Mutating a nanobody against HicB

The target is the HicB protein from Gammaproteobacteria: MKYKGYEAVIKFDENDDCLIGKVINIEAPTAIVFEAQSVAKLKTEFHAMIDFYLQICKEKNINPKKPMSGKMTIRMSSETHANLLATAHTQGMSANKFINNAIEQRLQS

The starting nanobody, numbered sequentially like the target: DVQLVESGGGLVHPGGSLRLSCAASGRTFSIKAMGWFRQAPGKDREFVAAIFVRHGITYYADSVQGRFTISRDNDKNSVYLQMNSLKPEDTAVYYCAAPKRNIFGDSLEIYDYWGRGTQVTVSS

Every structure and every change in binding that follows comes from prediction, and none from measurement.

1. We begin in the binder's CDR3 with R101L, a mutant whose predicted affinity is similar to the parent's. The arginine lies against M49 and F52 on a target helix, while leucine reaches only F52. This suggests that the hydrocarbon part of the side chain does the useful work, and that the charge is dispensable. We keep the starting design.

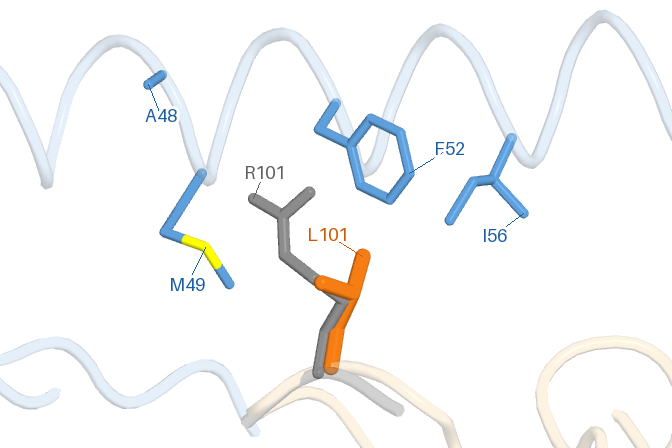
R101L is shown near target M49 and F52, with the old side chain in gray, the new one in orange and target residues in blue. Each close-up shows one of several predicted models, with close polar atoms joined by dashes; the description keeps to bonds found in a majority of the models.

2. The binder bearing E109A, also in CDR3, is predicted to hold the target about as well as the parent. Glutamate rests against target K60 and I62, whereas alanine only grazes target I56. An acid beside a lysine looks attractive, but these two form no salt bridge, and their contact seems to be worth little. The parent stays.

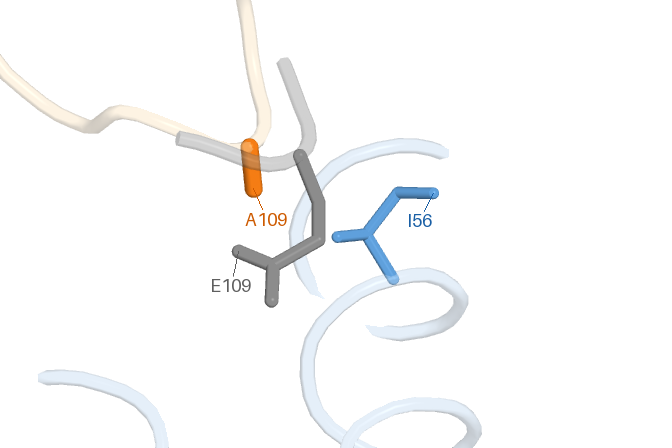
E109A is shown near target I56, with the old binder laid onto the new pose.

3. Where G105S is made in CDR3, the computed affinity is essentially preserved. Glycine just brushes P29 and T30 in a target loop. Serine adds a hydrogen bond to T30, and the binder's I103 picks up contact with target F52. So there is room for a hydroxyl, but the added contacts bring no clear benefit in this parent, and we leave the mutation behind.

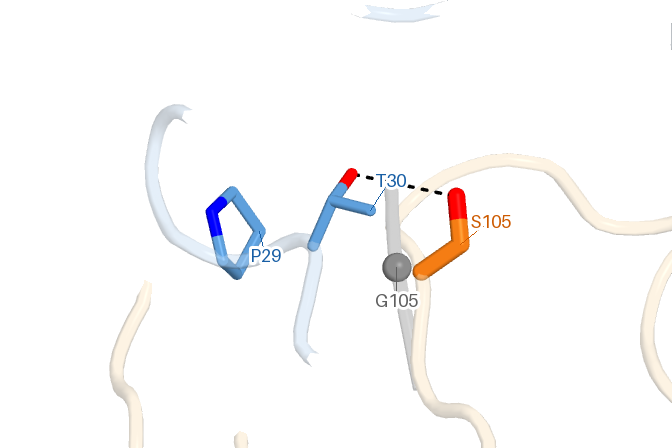
G105S is shown beside target P29 and T30.

4. Once G105Q and D106F are introduced together in CDR3, the nanobody becomes a weaker binder in the prediction. In the parent, G105 skims the target loop, while D106 sits against target P29 and forms a salt bridge with target K65. The mutant has no reliable pose, so we cannot read its contacts. Added bulk and lost charge are both plausible causes, and the pair cannot separate them. Neither mutation is kept.

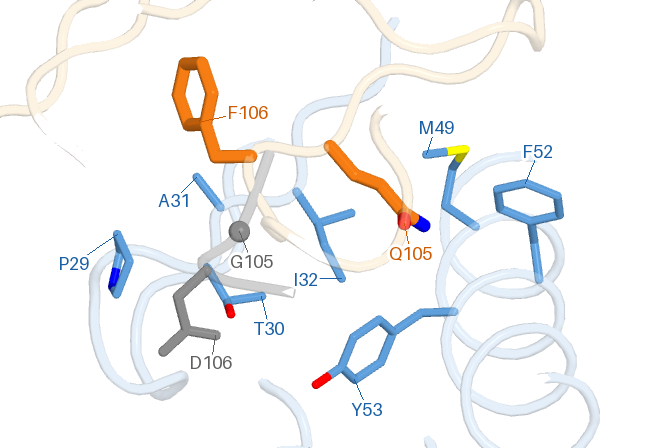
G105Q and D106F are shown on the parent's pose, near target P29, T30, A31 and Y53.

5. Relative to the parent, D106N makes the predicted interaction weaker. Again, the mutant cannot be placed on the target with confidence, but this comparison is cleaner. Asparagine has nearly the size and shape of aspartate and can still form hydrogen bonds, yet it carries no charge. We can infer that a negative charge facing target K65 matters, and we keep D106.

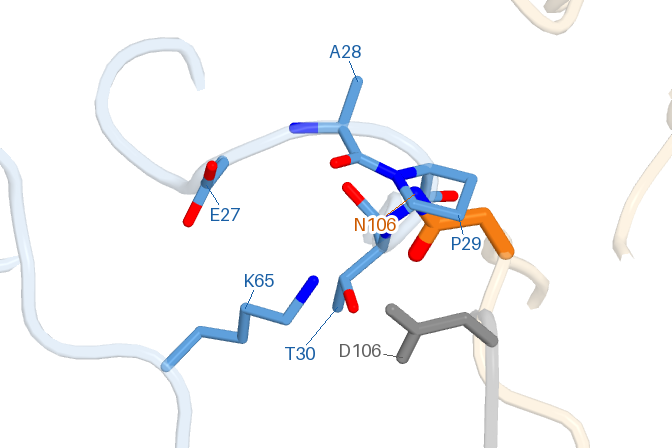
D106N is shown on the parent's pose, near target P29, T30 and K65.

6. With F104V introduced in CDR3, the predicted affinity rises. Phenylalanine engages target A31 only through a hydrogen bond between the two backbones. Valine retains that bond and also packs against A31. Its short, branched side chain favors an extended backbone and probably fits this spot better than the large ring does. This mutant becomes the parent.

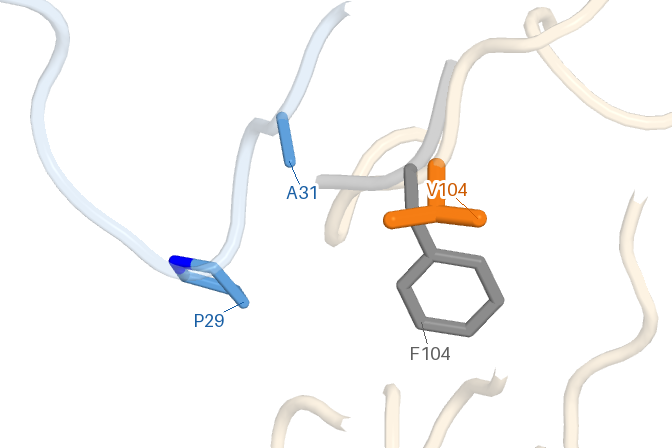
F104V is shown beside target P29 and A31.

7. Next comes I110L in CDR3, and its computed affinity is similar to that of the new parent. Isoleucine has no lasting contact with the target, and leucine only brushes target I56. Elsewhere, the binder's H55 gains hydrogen bonds to target D13 and E35, and its I57 meets target V33. Meanwhile, binder N102 stops packing against V33, and D106 loses its salt bridge, though it keeps its charge. These shifts may offset one another. The parent is unchanged.

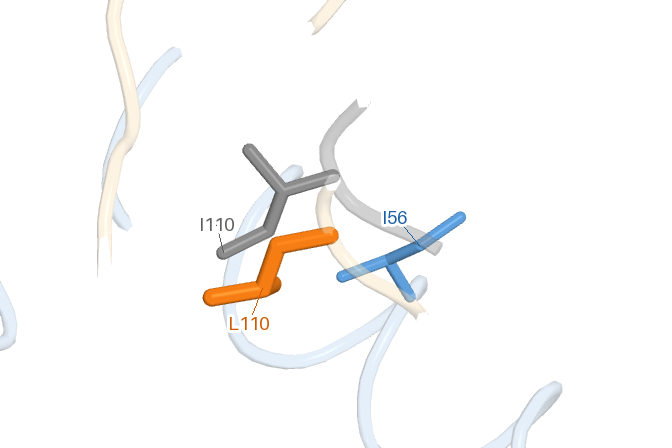
I110L is shown near target I56.

8. The binder bearing F52L in CDR2 and D106F in CDR3 is predicted to stick far less well than the parent. The binder's F52 normally covers target A31 and V33, and D106 pairs with target K65. One mutation shrinks a hydrophobic contact and the other removes a charge, and no dependable pose emerges. The result fits what we saw with D106N, but it does not tell us what F52L would do alone. We discard both.

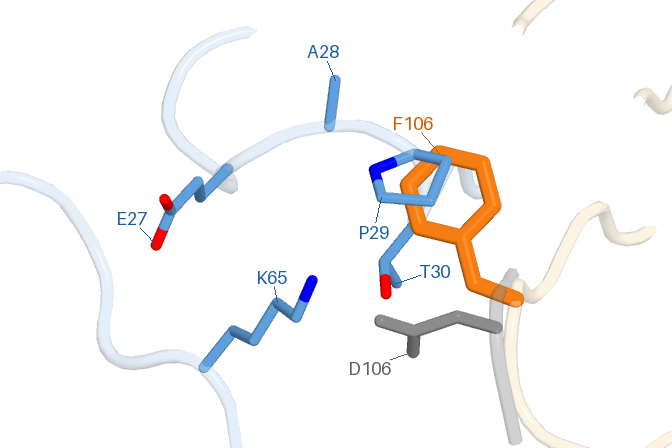
D106F is shown on the parent's pose, near target P29, T30 and K65.

9. Where V104F and G105L are made together, the predicted affinity drops sharply. Phenylalanine keeps the backbone bond to target A31 but gives up valine's packing there. Leucine reaches target T30 and Y53, much more than glycine does, and CDR2 gains contacts too. However, the binder's R101 and I103 both lose touch with target M49. Perhaps the extra bulk displaces CDR3 from the helix, although we cannot divide the blame between the mutations. We stay with the F104V parent.

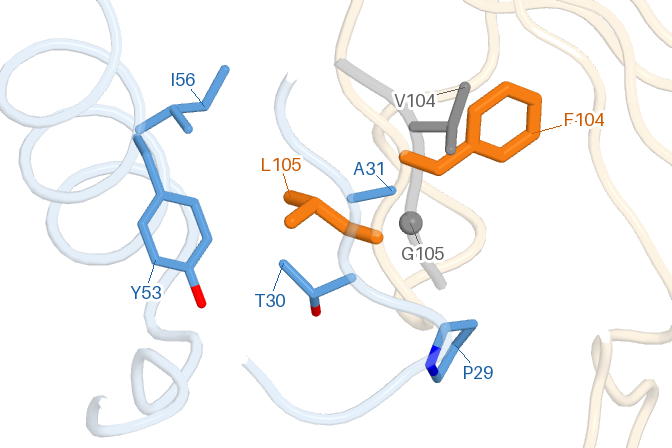
V104F and G105L are shown among target P29, T30, A31, Y53 and I56.

10. Once E109A is introduced into this parent, the nanobody is predicted to be neither a tighter nor a weaker binder. Glutamate lies against target K60, and alanine manages the same contact. In both backgrounds, then, the carboxylate appears to contribute little, in contrast to the one at position 106. E109 stays in place.

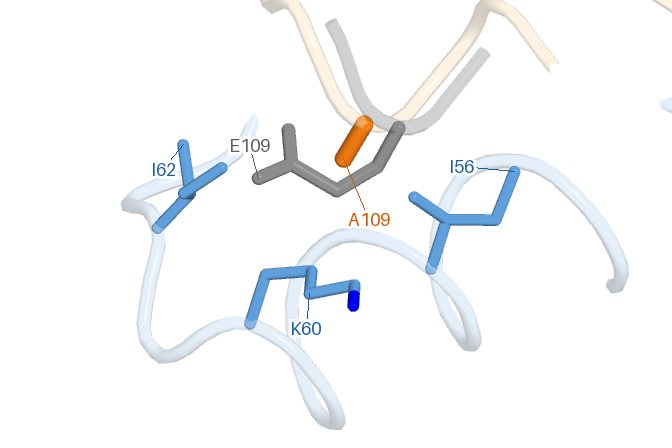
E109A is shown near target I56, K60 and I62.

11. Relative to the parent, which now carries V104, G105S makes the predicted interaction stronger. Where glycine hardly meets the target loop, serine both hydrogen-bonds to T30 and packs against it. In CDR2, H55 gains a hydrogen bond to target E35, and I57 contacts target V33. Recall that the same mutation was neutral next to F104. The neighboring valine may let serine sit more snugly, so a mutation's value can depend on its background. We carry G105S forward with F104V.

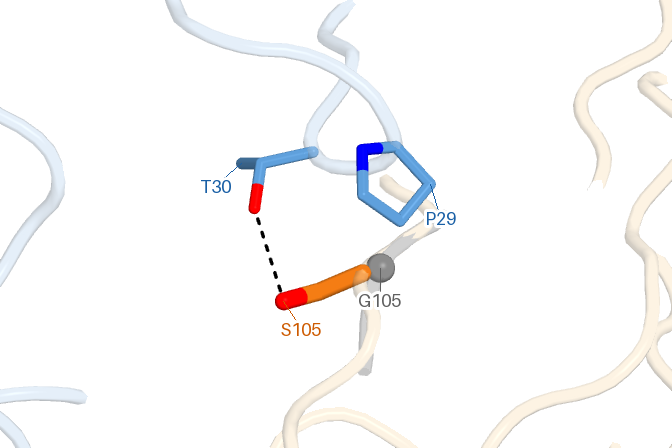
G105S is shown beside target P29 and T30.

12. With S105A introduced, the computed affinity falls. Alanine still packs against target T30 but cannot make the side-chain hydrogen bond, and the binder's I57 also loses contact with target V33. Since the mutation removes just the hydroxyl, that group is probably part of what serine offers in this background. We keep S105.

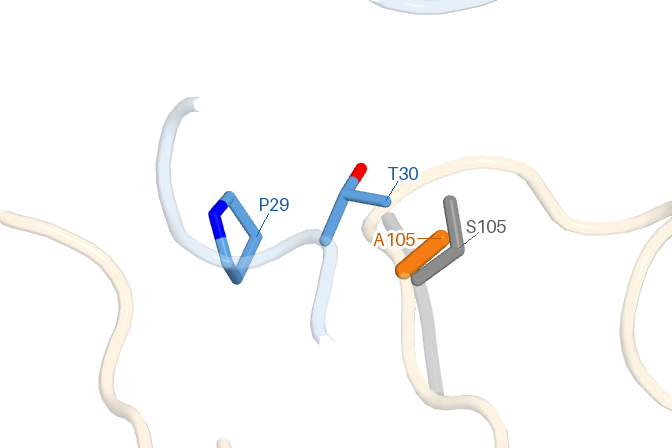
S105A is shown beside target P29 and T30.

13. For mutant D106Y, the predicted affinity is far lower than the parent's. Tyrosine packs against target P29 and K65, but the salt bridge is gone. The binder's I110 gains contact with target I56, while its Y59 leaves target P29 and its R101 loses a salt bridge to target E45. Every mutant lacking the charge at 106 has fared worse, which suggests that aromatic packing cannot replace it. The aspartate stays.

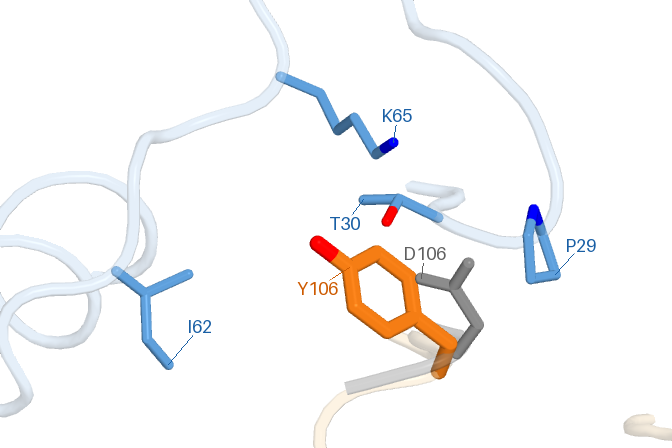
D106Y is shown among target P29, T30, I62 and K65.

14. The binder bearing P99N and I110L, both in CDR3, is predicted to grip the target better than the parent. Neither proline nor asparagine at 99 makes a steady target contact. At 110, isoleucine only skims target Y53 and I56, whereas leucine settles against target I56 and I62. The gain comes even though binder I57 and S105 lose packing against target V33 and T30, respectively, and R101 loses its bridge to target E45. Replacing proline might free the loop to seat the leucine, but I110L alone was neutral in an earlier parent and P99N is untested alone. The credit belongs to the pair, and both join the parent.

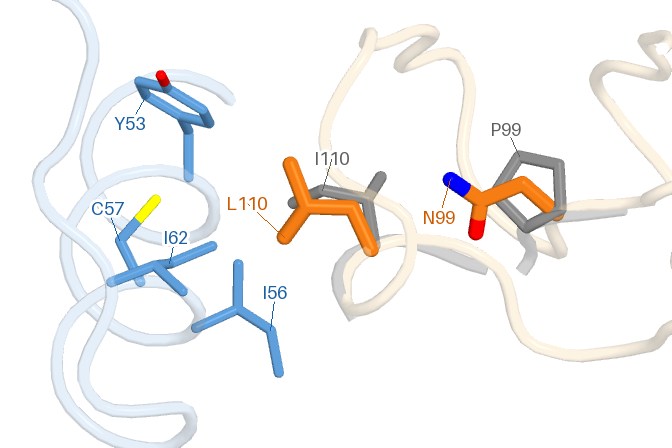
I110L and P99N are shown with target Y53, I56, C57 and I62.

15. Where R101Y is made, the predicted affinity is roughly preserved. Arginine packs against target F52, and tyrosine spans both F52 and I56. Target K60 gains a hydrogen bond involving the backbone with binder E109, and a salt bridge with binder D112. In exchange, binder I103 and V104 lose their packing against target I32 and A31, and S105 loses its hydrogen bond. The gains and losses seem to balance, and R101 remains.

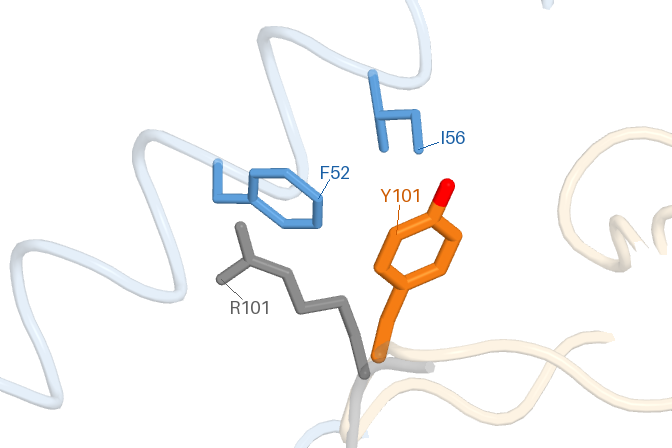
R101Y is shown beside target F52 and I56.

16. Once L110F is introduced, the nanobody is expected to be a weaker binder. Leucine contacts target I56 and I62, and the phenyl ring extends that to Y53 and C57. Yet the binder's S105 loses its hydrogen bond to target T30. The ring may be large enough to shift the loop, although R101Y loses the same bond without a net cost, so the contacts are only a partial explanation. We keep leucine.

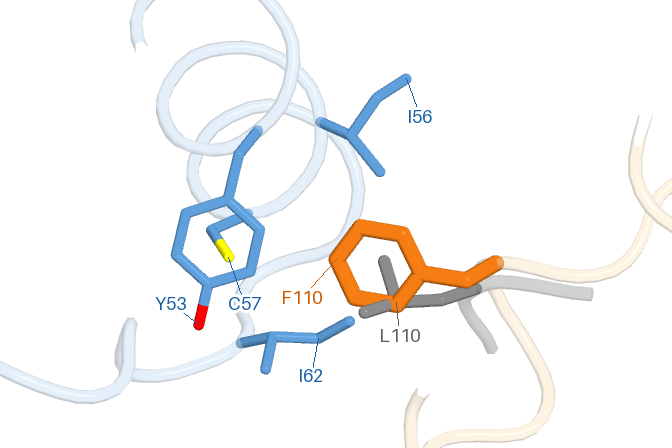
L110F is shown among target Y53, I56, C57 and I62.

17. Relative to the parent, V104P and S105G together make the predicted interaction much weaker. Proline still packs against target A31, but it has no backbone NH to donate, and the backbone hydrogen bond disappears. Glycine gives up the hydrogen bond to target T30 and only grazes the loop. Binder D106 now bonds to T30, apparently without making up the difference. Either mutation could contribute, and we keep neither.

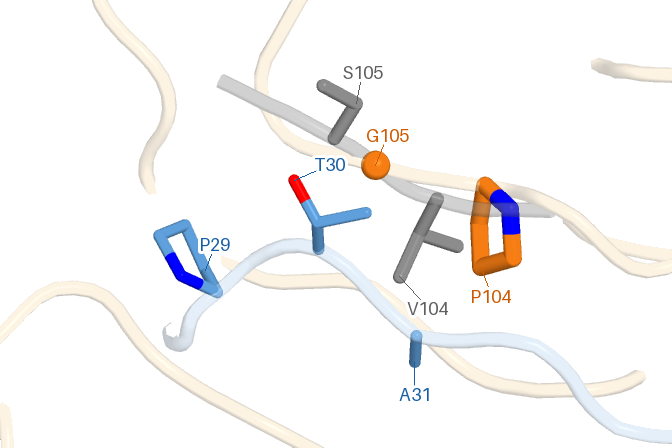
V104P and S105G are shown beside target P29, T30 and A31.

The best design is therefore mutant 14, which carries P99N, F104V, G105S and I110L. It is predicted to bind far better than the starting nanobody, with moderate confidence in the modelled interface.

Its sequence is: DVQLVESGGGLVHPGGSLRLSCAASGRTFSIKAMGWFRQAPGKDREFVAAIFVRHGITYYADSVQGRFTISRDNDKNSVYLQMNSLKPEDTAVYYCAANKRNIVSDSLELYDYWGRGTQVTVSS

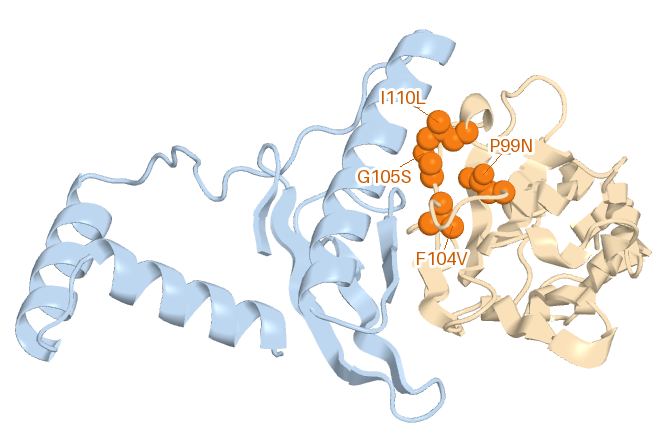
The whole final complex is shown with the target in pale blue, the binder in pale orange and the side chains that differ from the start as orange spheres.

So what does HicB want from a binder? The predictions favor a CDR3 that runs along the target backbone, with binder N102 bonded to V33 and binder V104 to A31, while binder I103 packs among target I32, M49, F52 and Y53. They favor a compact valine at 104, a small hydroxyl-bearing serine beside it for target T30, and aspartate at 106 facing target K65. Leucine at 110, together with N99, suits the hydrophobic patch at target I56 and I62. Positions 101 and 109 tolerate the substitutions tried.

Outside CDR3, binder F47 meets target P29, binder F52 and Y59 cover target A31, and binder H55 contacts target I20 and E35. Binder R54 supplies a positive charge for target D16 and E35. None of these residues is mutated alone, so their importance is inferred from the modelled contacts.

The predictions argue against removing the charge at 106 or placing phenylalanine at 104 or 110. Proline at 104 and large side chains at 105 also look unfavorable, though they appear only in double mutants. Above all, the modelled interface favors side chains that fit over those that simply touch more of the target.